Editing an antibody Fv against a Bacillaceae SMI1/KNR4 family protein

The target was an SMI1/KNR4 family protein from Bacillaceae, possibly one domain of it: MVENVIWKYSKGKVDESTLSEIERYFNVSFPSFYKEIVREYNGARPRPNAFHTIDGKEVRIRSFLPIGKDYTDNIVNVNKRLKDKLPQQLIAFANDDFGNYFCFDFKDEKEITIVFWEHENSELFQLERDGFLALLGSVR

The starting Fv, numbered sequentially along each chain: VH: QVQLKESGPGLVAPSQSLSITCTVSGFSRTGSNVHWVRQPPGKGLEWLGVIIAGGDTDYNSALMSRLSINRDNSKSQVFLKLNSLQTDDTAIYYCARPREAQKIGFHYWGQGTLVTVSA VL: DIQMTQSPASLSASVGETVTITCRASENINKELAWYQHKQGKSPQLLVYNANKLAEGVPSRFSGSGSGTQFSLKINSLQPEDFGSYYCQHRDYSIVTFGGGTKLEIK

All structures and binding changes here were computed predictions, not measurements.

In trial 1, heavy p.Asn33Thr conferred improved predicted binding over the starting design. Asn33, in CDR-H1, had hydrogen-bonded to the backbone of target Asp97 and packed against Asp97 and Phe98. Threonine kept the bond without the packing, while new hydrogen bonds joined heavy Thr30 to target His119, heavy Asp56 to target Asn95 and light Asp92 to target Tyr9. The shorter side chain may have let neighbouring loops settle. This became the working design.

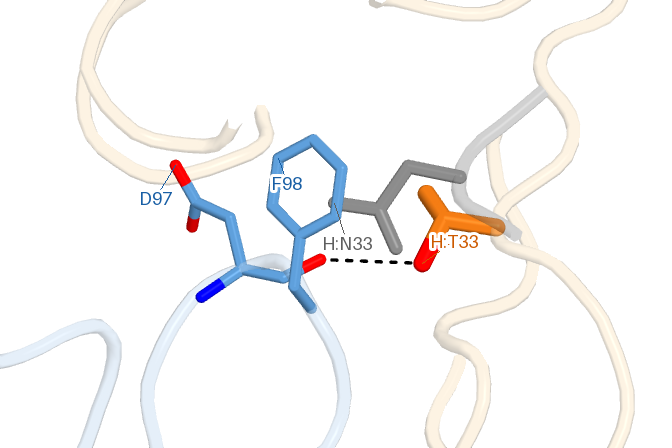
Heavy p.Asn33Thr near target Asp97 and Phe98, with the old side chain gray, the new one orange and target residues blue. Here and below, any dashes link polar atoms that lie close in one sampled model; some don't hold up in repeat predictions, and the text doesn't count them.

For the heavy p.Ser28Thr/p.Gly54Asp variant in trial 2, predicted affinity declined. Position 28 lost its hydrogen bond to target Glu120. In CDR-H2, where glycine had only grazed the target, Asp54 packed on target Gly99 and bonded to Asn95, which heavy Asp56 released. It also sat near target Asp73, so charge repulsion may have contributed. Both edits were dropped.

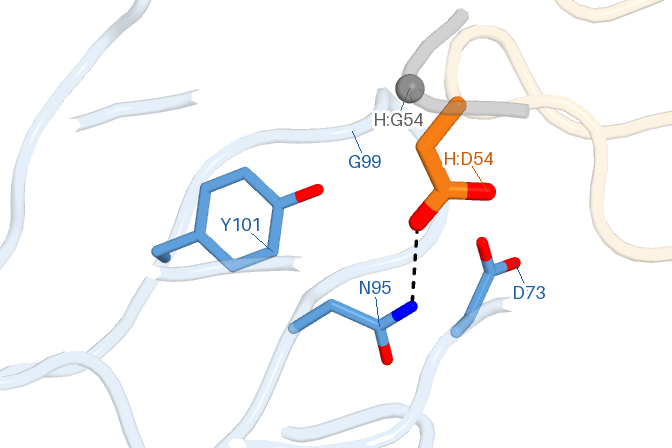
Heavy p.Gly54Asp with target Asp73, Asn95, Gly99 and Tyr101.

With heavy p.Ile52Thr/light p.Tyr93Phe in trial 3, modelled binding came out weaker than for the working design. Thr52 gave up isoleucine's packing on target Arg62, Asp97 and Phe98, and heavy Asp56 switched its salt bridge from target Arg62 to Arg81. In CDR-L3, Phe93 still packed broadly but lost tyrosine's hydrogen bonds to the backbone of target Arg45 and Pro46, and its contact with Lys8 and Tyr9. Either edit could have been responsible, and neither was kept.

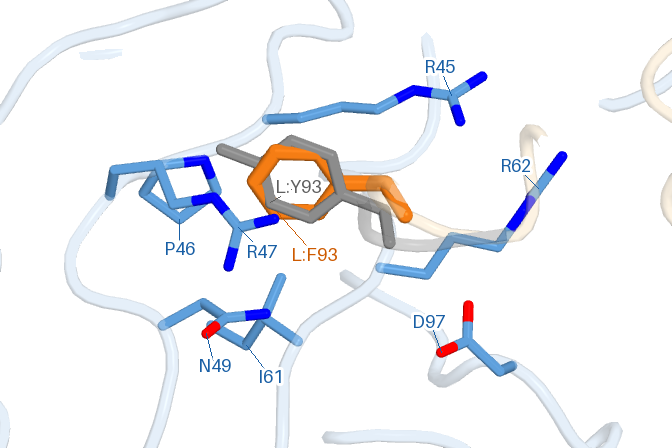
Light p.Tyr93Phe with target Arg45, Pro46, Arg47, Asn49, Ile61, Arg62 and Asp97.

Judged against the working design, heavy p.Asp56Thr/light p.Tyr93Asn in trial 4 greatly diminished predicted binding. Thr56 hydrogen-bonded to target Asp73 but lacked aspartate's salt bridge to Arg62 and bond to Asn95. Asn93 bonded to target Asn49 and the backbone of Ile61 and Arg62, yet retained little of the ring's packing. The new polar contacts apparently could not replace a charge pair and a broad aromatic surface. Both edits were discarded.

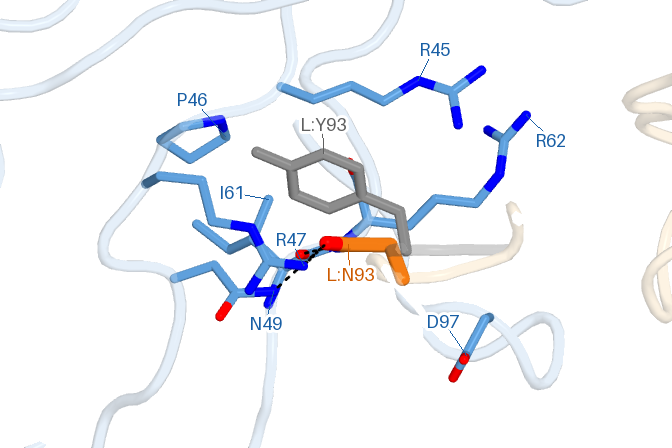
Light p.Tyr93Asn with target Arg45, Pro46, Arg47, Asn49, Ile61, Arg62 and Asp97.

For heavy p.Ala101Pro/light p.Asn30Tyr in trial 5, computed affinity improved. Pro101 packed on target Phe98 as alanine had. Tyr30, in CDR-L1, brushed target Arg47, where asparagine had made no steady contact, and heavy Gln102 stopped packing on target Glu58. These contacts did not explain the gain, although proline may have stiffened CDR-H3 in a useful shape. Both edits entered the working design.

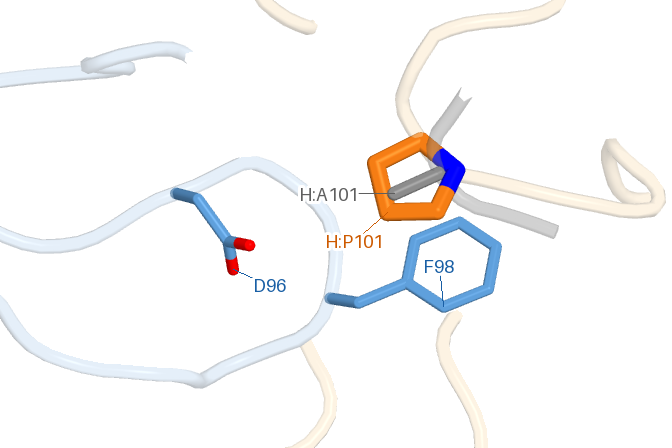
Heavy p.Ala101Pro with target Asp96 and Phe98.

With heavy p.Ser28Asp/p.Gly54Ala in trial 6, predicted binding was much weaker. Ser28 had packed on target Glu120, whereas Asp28 made no steady contact, perhaps repelled by the like charge. Ala54 gained a backbone hydrogen bond to target Arg81, but heavy Ile52 lost its packing on target Phe98. As in trial 2, the two positions changed together and their effects could not be separated. Neither edit was retained.

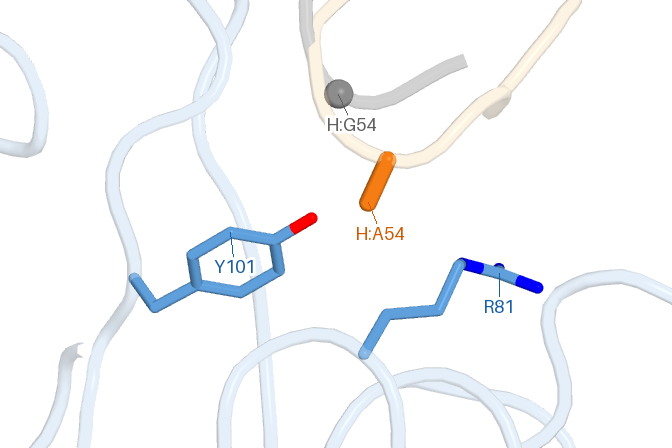
Heavy p.Gly54Ala with target Arg81 and Tyr101.

Relative to the working design, heavy p.Gly55Ile/p.Arg97Ser in trial 7 reduced modelled binding. Gly55 had made no steady contact, and isoleucine only skimmed target Thr72 and Arg81, while neighbouring heavy Asp56 stopped packing on target Asp73. In CDR-H3, serine lost the packing of heavy Arg97 on target Phe98, probably being too short to reach the ring. The working design stood.

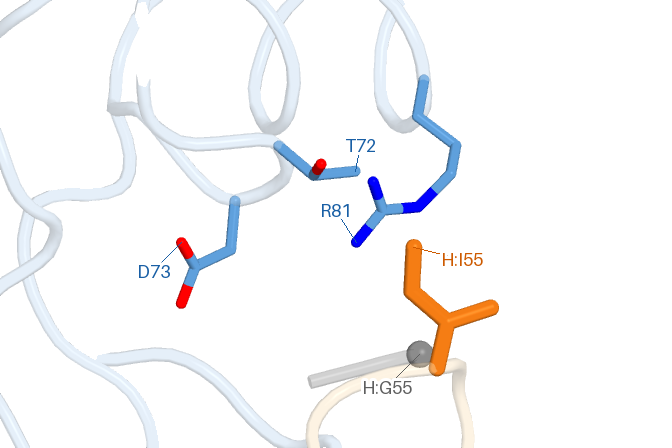
Heavy p.Gly55Ile with target Thr72, Asp73 and Arg81.

For light p.Arg91Tyr/p.Asp92Tyr in trial 8, predicted affinity improved greatly. In CDR-L3, Arg91 had formed a salt bridge with target Asp97, and Asp92 with target Lys8 and Arg47. Tyr91 hardly reached Asp97, while Tyr92 hydrogen-bonded to Lys8 and packed on Tyr9. Light Tyr93 lost its bonds to the backbone of target Arg45 and Pro46, but heavy Thr33, Pro101 and Gln102 gained packing on target Phe98, Asp96 and Arg60, respectively. A closer overall fit seemed to outweigh the lost salt bridges, and both edits were carried forward.

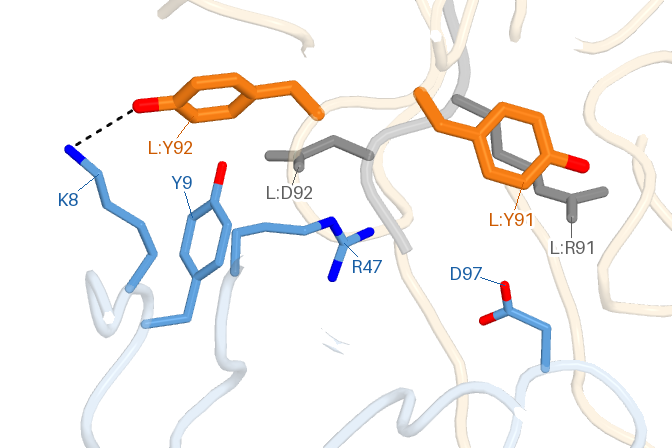
Light p.Arg91Tyr/p.Asp92Tyr with target Lys8, Tyr9, Arg47 and Asp97.

With heavy p.Asp58Tyr/p.Arg99Trp in trial 9, computed binding came out far weaker, and the complex could not be placed reliably. Asp58 had formed salt bridges with target Arg45 and Arg62, which neutral tyrosine could not reproduce. Arg99 had only brushed target Phe98. The lost charge was a plausible cause, though tryptophan's bulk could also have disturbed CDR-H3. Both edits were set aside.

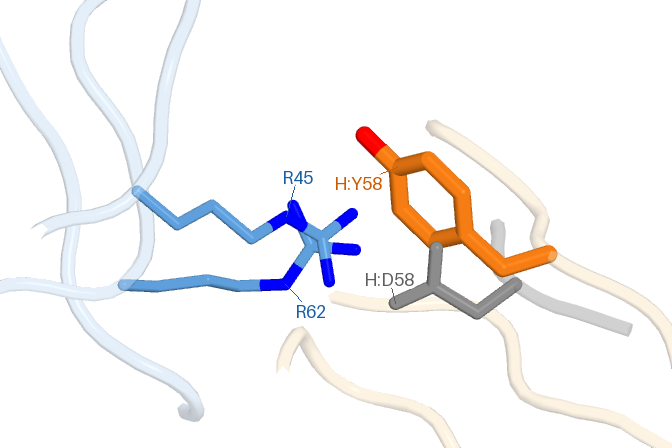
Heavy p.Asp58Tyr, laid onto the earlier design's pose, with target Arg45 and Arg62.

Judged against the working design, heavy p.Gly55Thr in trial 10 sharply diminished predicted binding. Threonine hydrogen-bonded to target Asp73, which glycine had merely grazed. Despite this and some gains elsewhere, heavy Thr33 and Arg97 lost their packing on target Phe98, and heavy Ala53 on target His119. Together with trial 7, this suggested that CDR-H2 needed a backbone shape here that branched side chains adopt poorly. Glycine stayed.

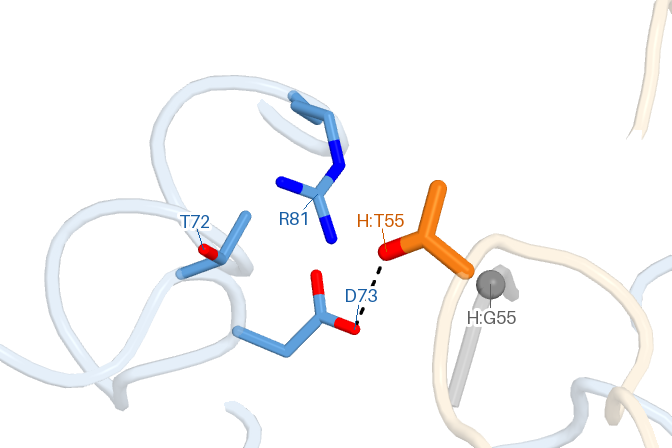
Heavy p.Gly55Thr with target Thr72, Asp73 and Arg81.

For heavy p.Gln102Asp/light p.Ser94Arg in trial 11, modelled affinity fell steeply. Gln102 had packed on target Arg60, and Ser94 had hydrogen-bonded to target Asp97. Each new charge looked complementary to that partner, but the variant's pose was too uncertain to read contacts from. Arg94 may have been crowded or repelled by nearby target arginines. Neither edit was adopted.

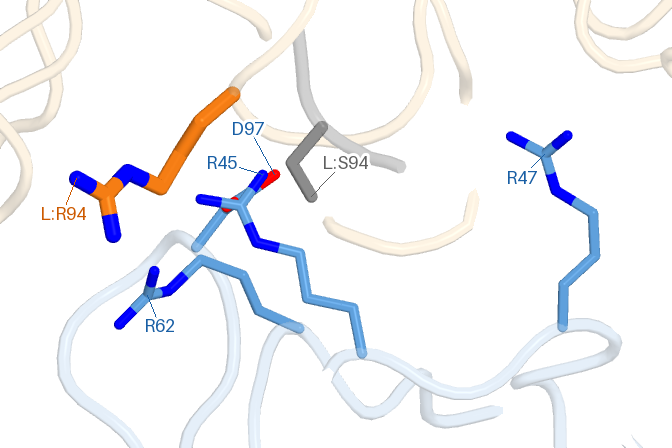
Light p.Ser94Arg with target Arg45, Arg47, Arg62 and Asp97.

With heavy p.Arg97Phe in trial 12, predicted binding was far weaker than for the working design. Arginine had packed on target Phe98, but phenylalanine found no steady contact. Heavy Thr33, Ala53 and Pro101 also lost packing on target Phe98, His119 and Asp96, respectively. Since serine had lost the same Phe98 contact, arginine's long, flexible chain seemed to suit this position, and it was retained.

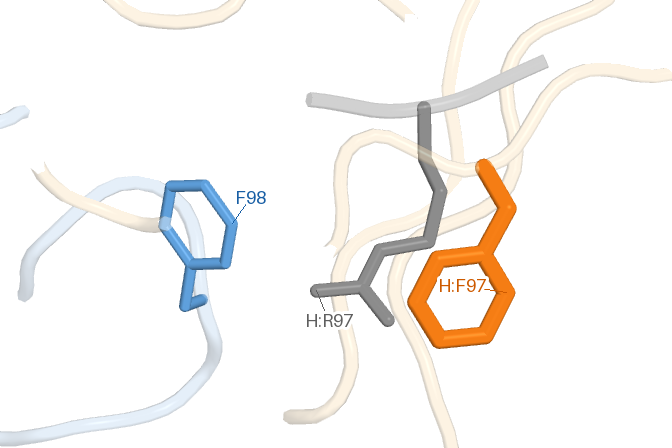
Heavy p.Arg97Phe with target Phe98.

Compared with the working design, heavy p.Pro101Ala/light p.Tyr92Asp in trial 13 greatly reduced computed binding. Both edits restored starting residues. Ala101 kept contact with target Phe98 but lost Asp96. Asp92 gave up tyrosine's bond to target Lys8 and packing on Tyr9 without recovering its salt bridges, and light Tyr93 lost contact with target Ile6. This supported the pair of Pro101 and Tyr92 without ranking them, and both stayed.

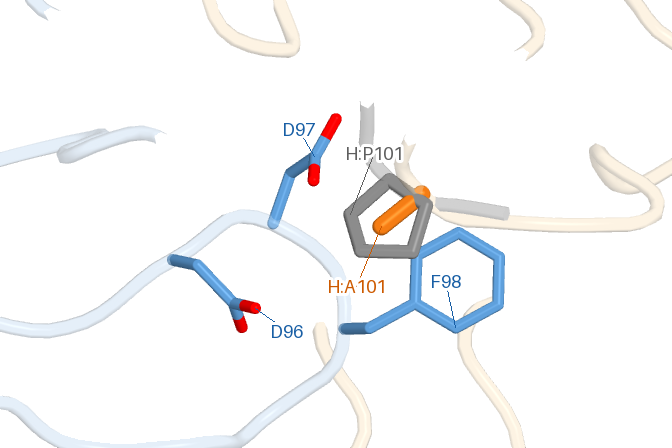
Heavy p.Pro101Ala with target Asp96, Asp97 and Phe98.

For heavy p.Thr30Val in trial 14, predicted affinity held about steady. Valine, similar in shape but lacking the hydroxyl, replaced a hydrogen bond to target His119 with a glancing contact. That bond apparently contributed little, perhaps because water could satisfy the same groups. The working design kept threonine.

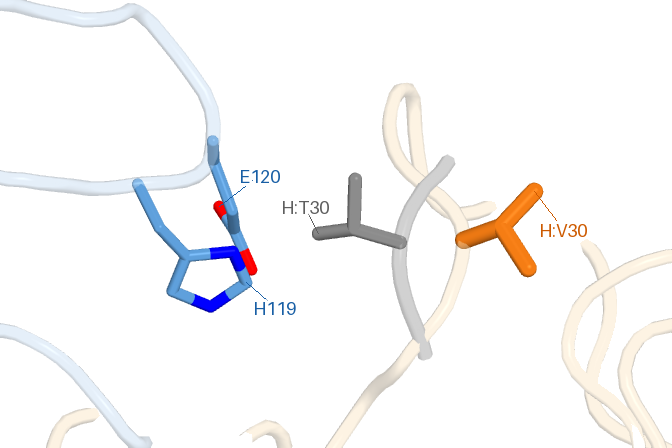
Heavy p.Thr30Val with target His119 and Glu120.

With heavy p.Thr57Met/light p.Glu32Asn in trial 15, modelled binding came out much weaker. Methionine, like threonine, only skimmed target Arg62. Glu32, in CDR-L1, had packed on target Arg47 and formed a salt bridge with it, whereas the shorter, neutral asparagine hydrogen-bonded to Arg60 instead. Heavy Ala53 and light Tyr93 also lost packing on target His119 and Ile6, respectively. The lost charge pair was the likelier cause, though not isolated. Both edits were dropped.

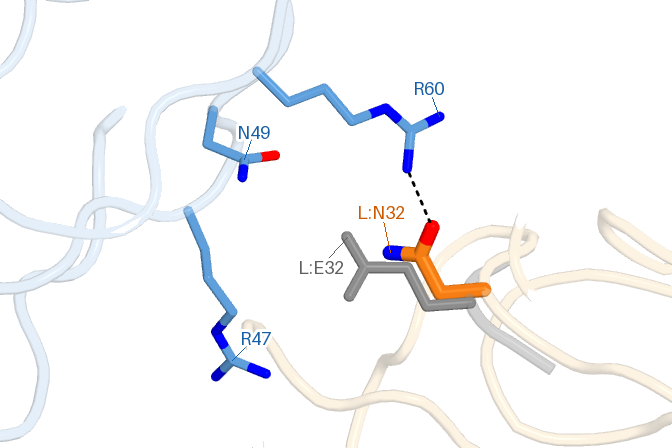
Light p.Glu32Asn with target Arg47, Asn49 and Arg60.

The best design was the one from trial 8, carrying heavy p.Asn33Thr/p.Ala101Pro and light p.Asn30Tyr/p.Arg91Tyr/p.Asp92Tyr. It was predicted to bind far better than the start, with a confidently modelled interface.

Its sequence was: VH: QVQLKESGPGLVAPSQSLSITCTVSGFSRTGSTVHWVRQPPGKGLEWLGVIIAGGDTDYNSALMSRLSINRDNSKSQVFLKLNSLQTDDTAIYYCARPREPQKIGFHYWGQGTLVTVSA VL: DIQMTQSPASLSASVGETVTITCRASENIYKELAWYQHKQGKSPQLLVYNANKLAEGVPSRFSGSGSGTQFSLKINSLQPEDFGSYYCQHYYYSIVTFGGGTKLEIK

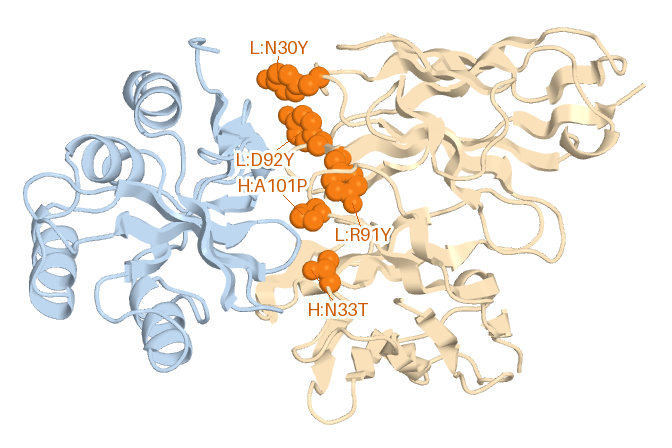
The whole final complex, with the target pale blue, the binder pale orange and side chains differing from the start as orange spheres.

Overall, the predictions favored acidic side chains facing the target's arginines: heavy Asp56 at Arg62, heavy Asp58 at Arg45 and Arg62, and light Glu32 at Arg47. They favored tyrosines at light 92 and 93, covering target Lys8, Tyr9 and their neighbours, alongside light Tyr91 and Tyr30. Around target Asp96 to Phe98, they favored close packing by heavy Thr33, Ile52, Arg97, Pro98 and Pro101, with a small hydrogen-bonding serine at light 94. Heavy 30 tolerated losing its hydroxyl.

The predictions disfavored branched residues in place of heavy Gly55 and an aromatic ring in place of heavy Arg97. Less certainly, because the edits came in pairs, they disfavored replacing heavy Ser28, Gly54 or light Tyr93, neutralizing heavy Asp56, Asp58 or light Glu32, and adding charge at heavy 102 or light 94. A new hydrogen bond or an apparently matching charge was a poor guide on its own, and preserving the packing around target Phe98 and Tyr9 appeared to matter more.